Client: This site mixes greasy side chains with charged groups and exposed backbone. How can a nanobody cover the first without stranding polar atoms away from water? The target is a virulence factor domain-containing protein, possibly just one domain of it.

Target sequence: MINIKIMYWKEIPVQILVEDSCIKRSVELDQRFQQAVDSIAMFDGSMGTDAYLDGWQWIESKSNMTLEIAIDKLTKYYNEGVPDNFVSNIRDQIKNGSRNESPGSIEKWINHDKPI

Starting nanobody: QVQLQESGGGLVQPGGSLRLSCAASGFTVSRAAMGWFRQAPGKEREFVAASSWSRGTTNYADSVKGRFTISTDNAKNTVYLQMNSLNSGDTAVYYCAANDFFYYPSSREELYHYWGQGTQVTVSS

Folding the sequences together gives this model.
């Protein structure tokens, strides 16, 4: 049994942390995700306010996968699965008032099952 | 594999100074968010100072602004907390904390996933 934590800023994932009783291992998602946070935070007016700071959170879950398998599957899920245009999609949702800022909301744009 | 080891704590007189060190292994300090937190007896742990990996940006608790300075030595993979004008309210165990891919100097302790064992600072006459 391993513990999995995914760091989000609002709905945007940036980092995976996987741990068991002995070790912790952290992996950064592709830099386009951190770039997306910067872009959306400027666009939605969060930058330089408490809303930016409050947007960061870990989302925790558990799994029977090994650490190596969990990291491999989760990084591929996000890095390969999230559409190239996801930042534009979020901007469109902000403009039309349909944005869901909750972690997990952009994962419905991924055409593969989440491994956890 | 990741370790943070604090040092430099001790007994100091009011108005005195101390420099805390946090030696990091298993990740690169210059690519991380590094923070200092402290816990006085019977109190919850509280934020002291943080720096970000790429910009020298810093964040300080109001109670230490102007007295404490966070800095790094990338060659030694070490972060420091210079504490000046110490008073009895600064007595606590001081913890070094890190998030190895986070670039914002956050005051929120839950965002840091690596923690040291702590070093005691005691300010008394």
């Amino acid at each position: 049994m391993i513990n999995i934590k995914i760091m989000y800023w609002k709905e945007i994932p940036v980092q995976i942390l996987v741990e068991d009783s002995c070790i912790k291992r952290s992996v950064e998602l592709d830099q386009r995700f951190q770039q997306a946070v910067d872009s959306i935070a400027m666009f939605d007016g969060s930058m330089g306010t408490d809303a930016y700071l409050d947007g960061w959170q870990w989302i925790e879950s558990k799994s029977n996968m090994t650490l190596e398998i969990a990291i491999d599957k989760l990084t591929k899920y996000y890095n390969e699965g999230v559409p190239d245009n996801f930042v534009s999609n979020i901007r469109d949702q902000i403009k039309n008032g349909s944005r869901n800022e909750s972690p997990g909301s952009i994962e419905k744009w991924i055409n593969h099952d989440k491994p956890i | 594999q990741v370790q943070l080891q604090e040092s430099g704590g001790g007994l100091v007189q009011p108005g005195g100074s101390l420099r805390l060190s946090c030696a990091a292994s298993g990740f690169t300090v210059s690519r991380a968010a590094m923070g200092w937190f402290r816990q006085a007896p019977g109190k919850e742990r509280e934020f002291v100072a943080a720096s970000s990996w790429s910009r020298g940006t810093t964040n300080y608790a109001d109670s230490v602004k102007g007295r404490f300075t966070i800095s790094t030595d990338n060659a030694k993979n070490t972060v420091y907390l210079q504490m000046n004008s110490l008073n009895s309210g600064d007595t606590a165990v001081y913890y070094c904390a890190a998030n190895d891919f986070f670039y914002y100097p956050s005051s929120r302790e839950e965002l840091y996933h690596y923690w040291g064992q702590g070093t005691q600072v005691t300010v008394s006459s």

Consultant: It starts by laying CDR3 across the target's strands, including Q15, W56 and W58, and against helical residues Q34, D38, Y52 and L53. Numbering runs sequentially along each chain, without an antibody scheme. Every structure and outcome here is a computed prediction, with no laboratory measurement behind it.

Client: What about F102A? The binder's F102 rests against target W56.

Consultant: It is predicted to be neutral, so the starting design remains the incumbent, our best so far. Alanine makes no lasting contact, while binder Y103 picks up target V14 and Q15, which may compensate for the missing ring.

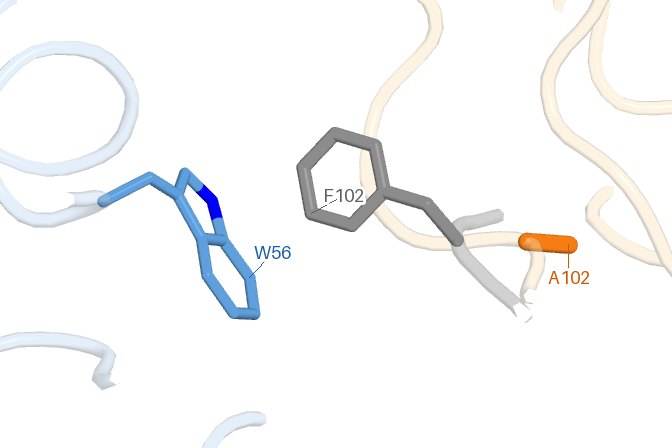
F102A beside target W56, with the old side chain gray, the new one orange and target residues blue. Throughout, dashed lines are the polar contacts of just the one model drawn; the description keeps to bonds found in a majority of the models.

Client: And N99G+Y103D+R108I? N99 hydrogen-bonds to target Q15, Y103 touches Q34 and bonds to D38, and R108 bonds to the backbone of L53 and W56.

Consultant: The modelled interface deteriorates sharply, with no reliable placement of the binder. An aspartate near target D38 could be repelled, but any of these changes might be responsible.

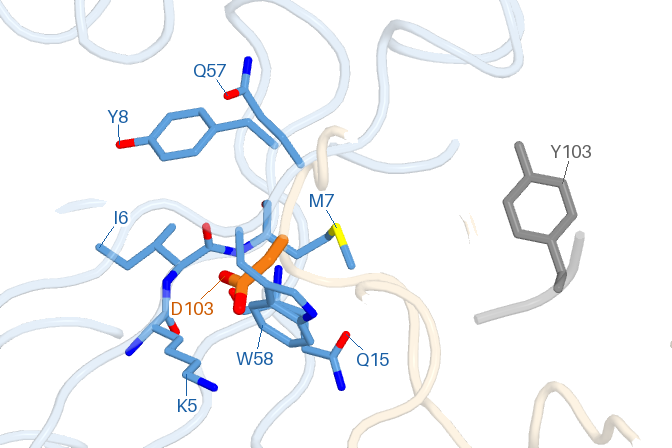
Y103D laid onto the earlier pose, with target residues including M7, Q15 and W58.

Client: How about N99D+F102L+Y103F, at the binder positions meeting target Q15, W56, and Q34 and D38, respectively?

Consultant: That is computed to be highly unfavorable, and the pose is uncertain. Phenylalanine lacks tyrosine's hydrogen-bonding hydroxyl and aspartate adds a charge, but their effects cannot be separated from the leucine's.

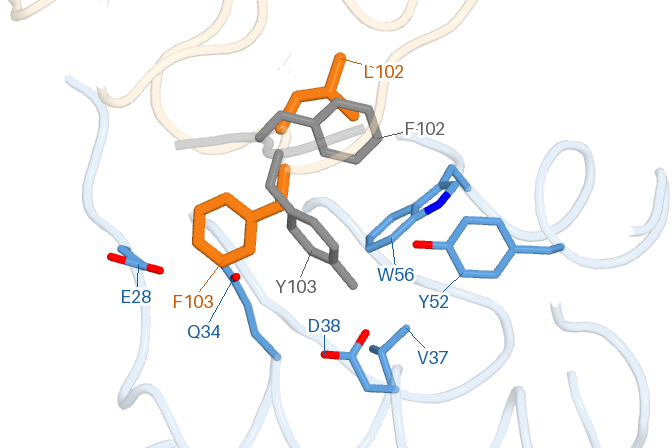
Y103F and F102L laid onto the earlier pose, near target Q34, D38 and W56.

Client: What of N99V+F102A+Y104F? N99 bonds to target Q15, F102 meets W56, and Y104 lies against Y52 and L53.

Consultant: The modelled interface improves greatly, making this the incumbent. V99 only grazes target M7, Q15 and W58, and A102 has no stable partner, but F104 now packs against M7 and W56. The backbones of binder D100 and L111 gain hydrogen bonds to Q15 and W58, while the D100–S26, E110–W58 and L111–M7 contacts disappear. A ring without a hydroxyl plausibly suits that greasy patch, though the credit belongs to the combination.

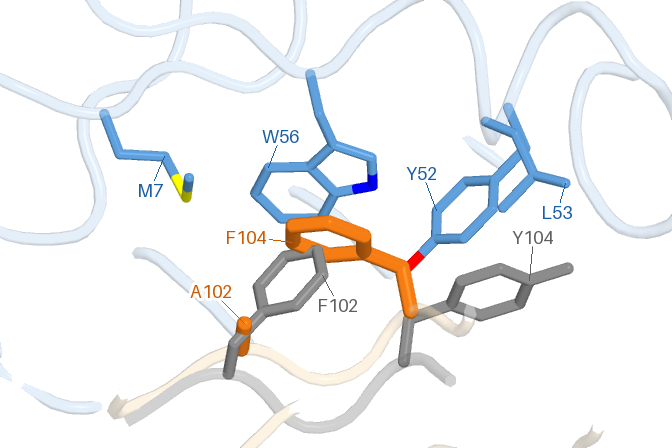
Y104F and F102A with target M7, Y52, L53 and W56.

Client: Then F104G, removing the ring that sits on target M7 and W56?

Consultant: It underperforms badly in silico. Glycine scarcely reaches Y52, L53 and W56, and binder Y103 takes up contact with W56. This single change suggests that the ring's packing matters, although glycine may also loosen the loop.

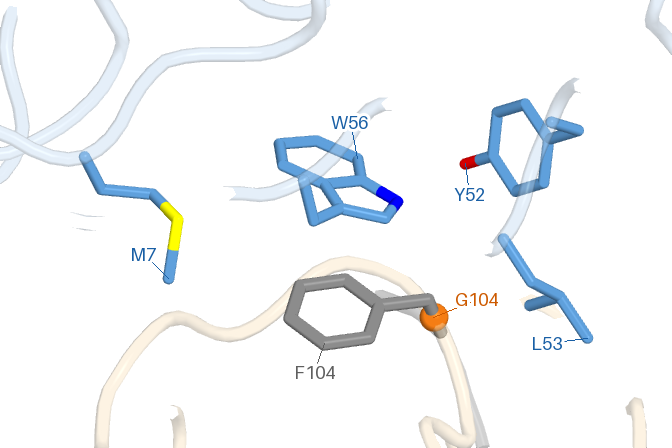
F104G with target M7, Y52, L53 and W56.

Client: And Y103S+E110Y? In the incumbent, Y103 hydrogen-bonds to target E28 and leans on Q34, while E110 just brushes W58.

Consultant: The pair is predicted to be strongly deleterious. The binder shifts, S103 hardly touches Q34 and Y52, and Y110 bonds to the W56 backbone. Binder H113 also loses its K5 contact and its hydrogen bond to W58. Serine is probably too short to replace tyrosine, but the added bulk at 110 could also displace the loop.

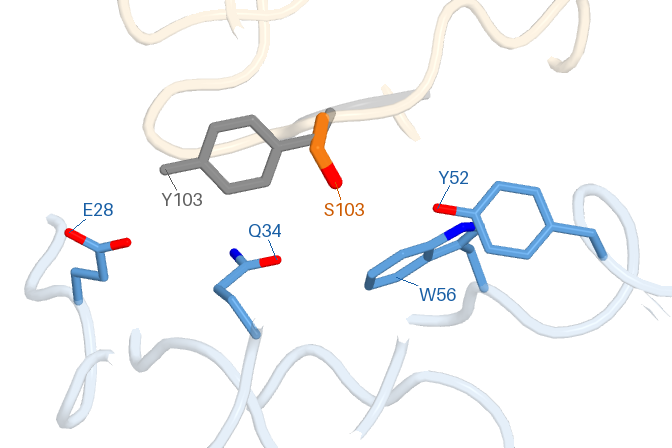
Y103S with target E28, Q34, Y52 and W56.

Client: What does R108K do? The arginine bonds to the target backbone at L53 and W56.

Consultant: It is computed to be neutral, and the incumbent stays. Lysine bonds to the backbone of D54 and W56, so another long, positive hydrogen-bond donor apparently serves about as well.

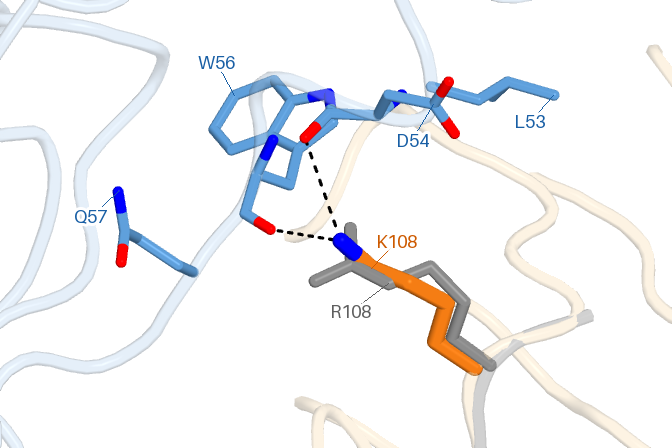
R108K with target L53, D54, W56 and Q57.

Client: Consider N59Q+D100V+L111I. N59, in CDR2, has no regular partner. D100 makes a backbone bond to target Q15, and L111 packs on W56 with a backbone bond to W58.

Consultant: The modelled interface deteriorates severely, leaving no dependable pose. Valine and isoleucine both branch next to the backbone and might disturb those bonds, though no change is tested alone.

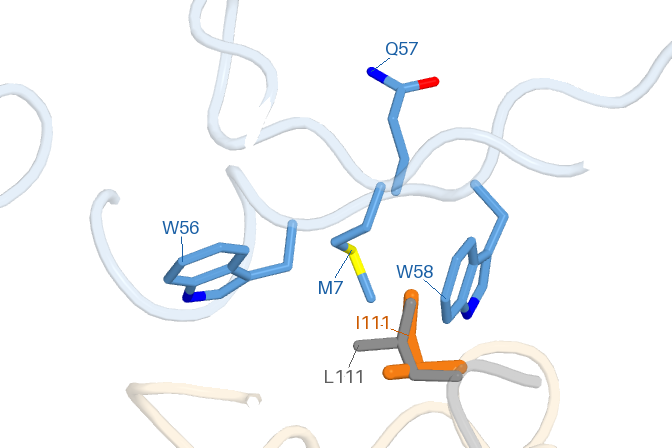
L111I with target M7, W56, Q57 and W58.

Client: How does R55K+F104S fare? R55, in CDR2, forms a salt bridge with target D38, and F104 covers M7 and W56.

Consultant: The variant underperforms by a wide margin in silico. K55 keeps the salt bridge, while S104 retains W56 but loses M7, and binder Y103 again contacts W56. Given the glycine result, the lost ring is the likelier cause.

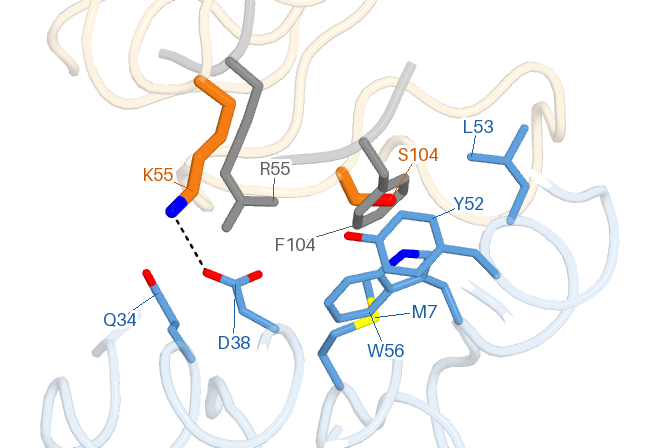
F104S and R55K with target M7, D38 and W56 among their neighbors.

Client: What about H113T? The histidine packs against target K5, L17 and W58, hydrogen-bonds to W58, and makes a backbone bond to K24.

Consultant: This change is predicted to be beneficial and joins the incumbent. Threonine keeps the L17 and W58 packing and the K24 bond, giving up K5 and the W58 hydrogen bond. Lost contacts do not explain a gain, but threonine's preference for extended backbone may suit pairing with a target strand.

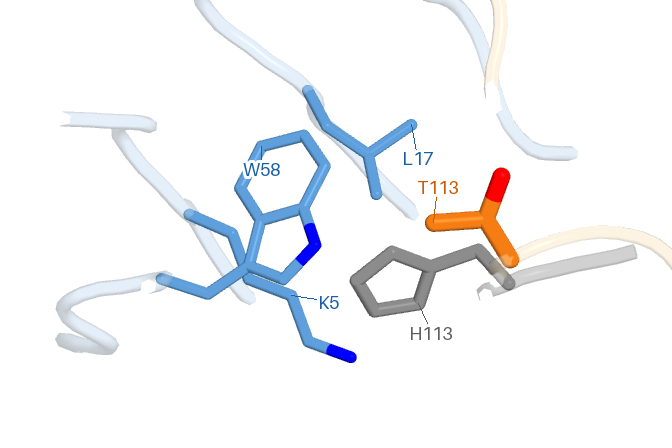
H113T with target K5, L17 and W58.

Client: And F104V, putting a smaller hydrophobic group where the ring meets target M7 and W56?

Consultant: It is computed to be unfavorable. Valine packs against Y52 and W56 but misses M7. Greasiness alone seems insufficient without phenylalanine's reach and flat face.

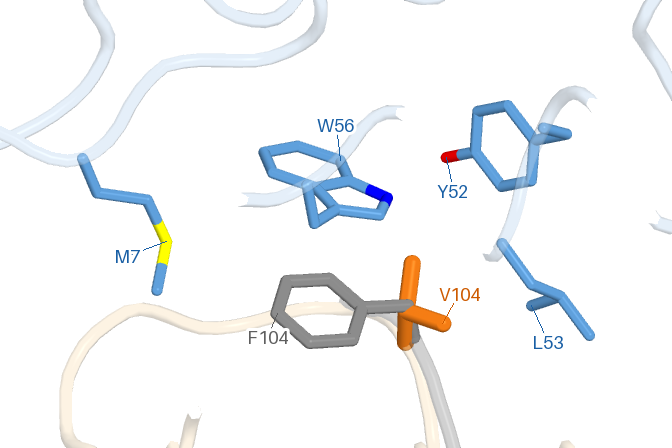
F104V with target M7, Y52, L53 and W56.

Client: What does R108K do now that T113 is present? R108 still bonds to the backbone of target L53 and W56.

Consultant: The modelled interface is essentially unchanged, so arginine stays. Lysine now bonds only to the D54 backbone, suggesting that the exact partners here matter little.

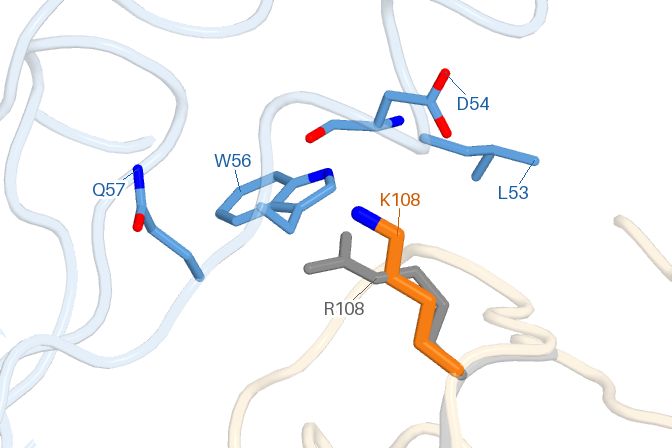
R108K in the T113 background, with target L53, D54, W56 and Q57.

Client: How about A102P? The alanine has no consistent contact with the target.

Consultant: It is predicted to be highly deleterious. Proline merely skims E28 and Q34, but its binder neighbor F101 loses its backbone bond to Q15 and its packing on S26 and V27, meeting V14 and W56 instead. Proline's constrained backbone probably reshapes the loop, so even a position without contacts can matter.

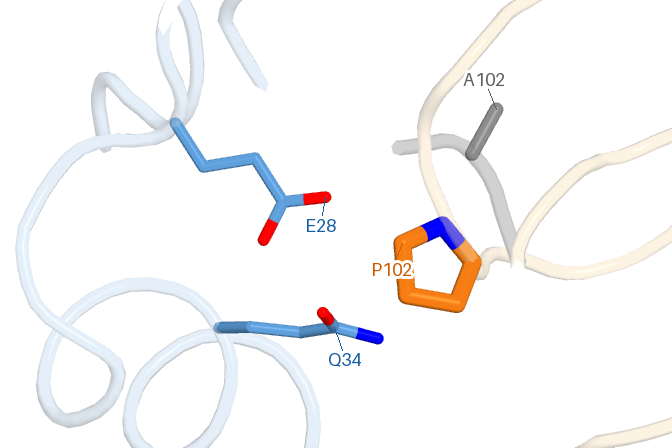
A102P with target E28 and Q34.

Client: And R108Q+Y114F? R108 has its bonds to the target's L53 and W56 backbone, and Y114 lies along K24.

Consultant: Together they are computed to be very unfavorable. Q108 keeps only the L53 bond, and F114 still packs on K24. The variant sheds a positive charge and a hydroxyl, but these modest contact differences do not explain so large a drop.

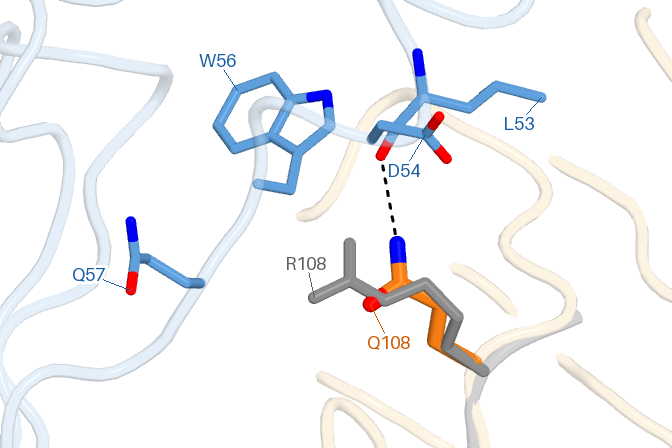
R108Q with target L53, D54, W56 and Q57.

Client: What of P105A+R108T? P105 lightly touches target L53, and R108 bonds to the backbone of L53 and W56.

Consultant: This variant outperforms the incumbent in silico and replaces it. A105 still only brushes L53, and T108 holds no lasting contact. The arginine's bonds are therefore dispensable in this setting, so their loss is a doubtful explanation for the previous result. Removing proline may let the loop settle, but neither change is isolated.

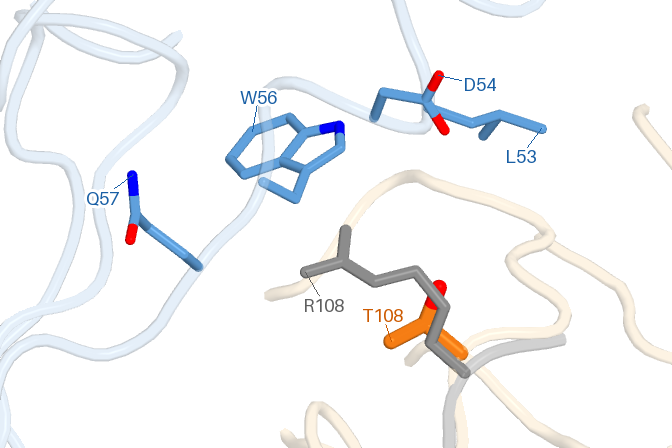
R108T with target L53, D54, W56 and Q57.

Client: How does F101I+Y103G do? F101 covers target S26, V27 and E28 and makes a backbone bond to Q15. Y103 packs on E28 and Q34 and hydrogen-bonds to E28.

Consultant: The modelled interface deteriorates drastically, and no pose can be trusted. Removing both rings probably strips away much of the packing around E28, though their individual shares are unknown.

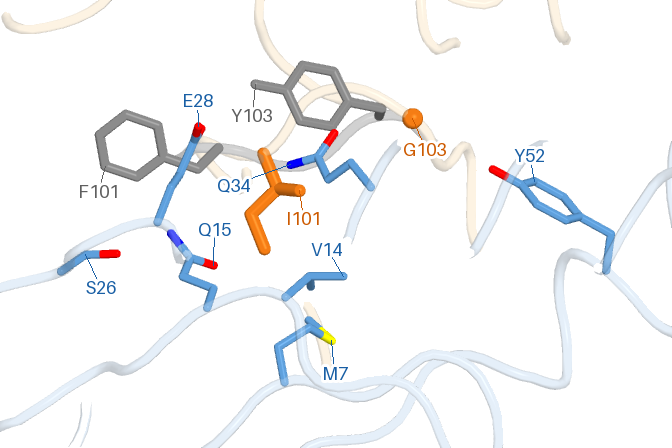
F101I and Y103G with target residues including Q15, S26, E28 and Q34.

Client: And D100Y+F104I? D100 supplies a backbone bond to target Q15, and F104 sits on M7 and W56.

Consultant: It underperforms heavily in silico, with the binder's position unresolved. Isoleucine may share valine's shortcomings at 104, and tyrosine may crowd the loop at 100.

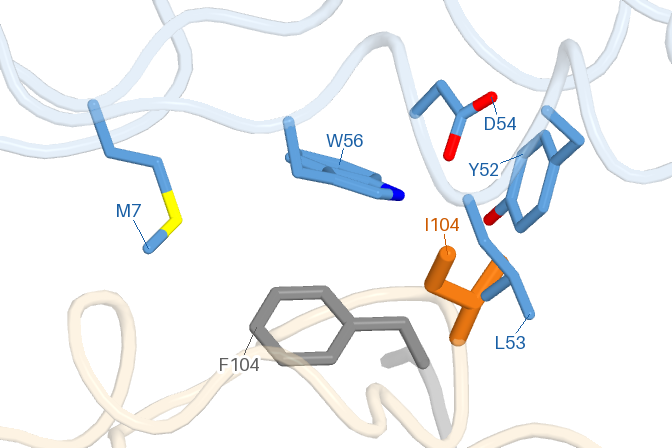
F104I laid onto the earlier pose, near target M7, Y52, L53 and W56.

Client: What about R55T+F104W+A105Y? R55 pairs with target D38, F104 packs on M7 and W56, and A105 grazes L53.

Consultant: The combination is predicted to be severely deleterious, with no credible pose. Threonine cannot form the salt bridge, and adjacent bulky rings may not fit. That leaves tryptophan's own effect unsettled.

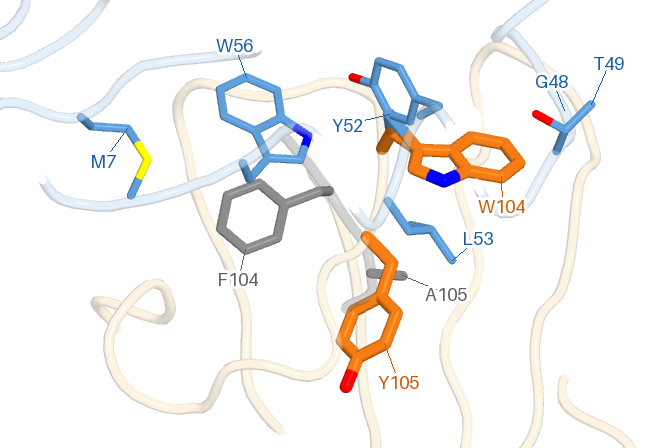
F104W and A105Y with target residues including M7, Y52, L53 and W56.

Client: Which design comes out best overall?

Consultant: The one carrying N99V+F102A+Y104F+P105A+R108T+H113T. It far outperforms the starting design in silico and its interface is confidently predicted, although whether it really binds is unknown.

Its sequence: QVQLQESGGGLVQPGGSLRLSCAASGFTVSRAAMGWFRQAPGKEREFVAASSWSRGTTNYADSVKGRFTISTDNAKNTVYLQMNSLNSGDTAVYYCAAVDFAYFASSTEELYTYWGQGTQVTVSS

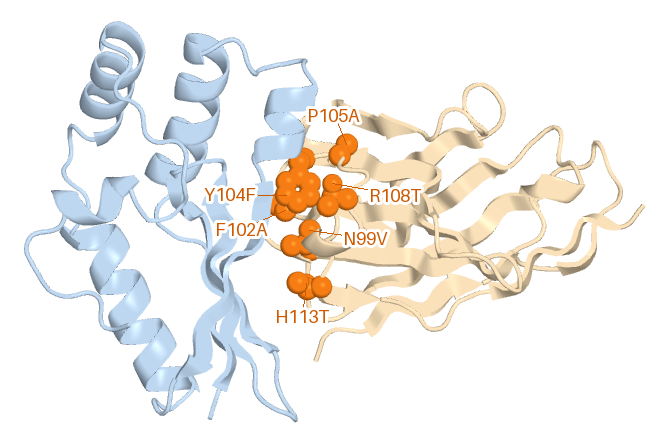
The final complex, with the target pale blue, the binder pale orange and side chains that differ from the start as orange spheres.

Client: So what does this target want from a binder?

Consultant: The predictions favor a CDR3 that combines aromatic packing with backbone hydrogen bonds. The clearest preference is phenylalanine at binder 104, against target M7 and W56. Binder F101 covers S26 through E28, and Y103 offers a ring and a hydroxyl to E28 while resting on Q34, although neither position is changed alone.

The backbones of binder 100, 101, 111 and 113 bond to target Q15, W58 and K24. Leucine at 111 packs on W56 and Q57, and compact threonine at 113 is favored over histidine beside L17 and W58. Binder Y114 lies along K24, and a positive side chain at 55 pairs with D38. Alanine at 102 and threonine at 108 are accommodated without steady contacts.

The predictions argue against shrinking 104 or putting proline at 102 and, less directly, against replacing D100 or the rings at 101 and 103.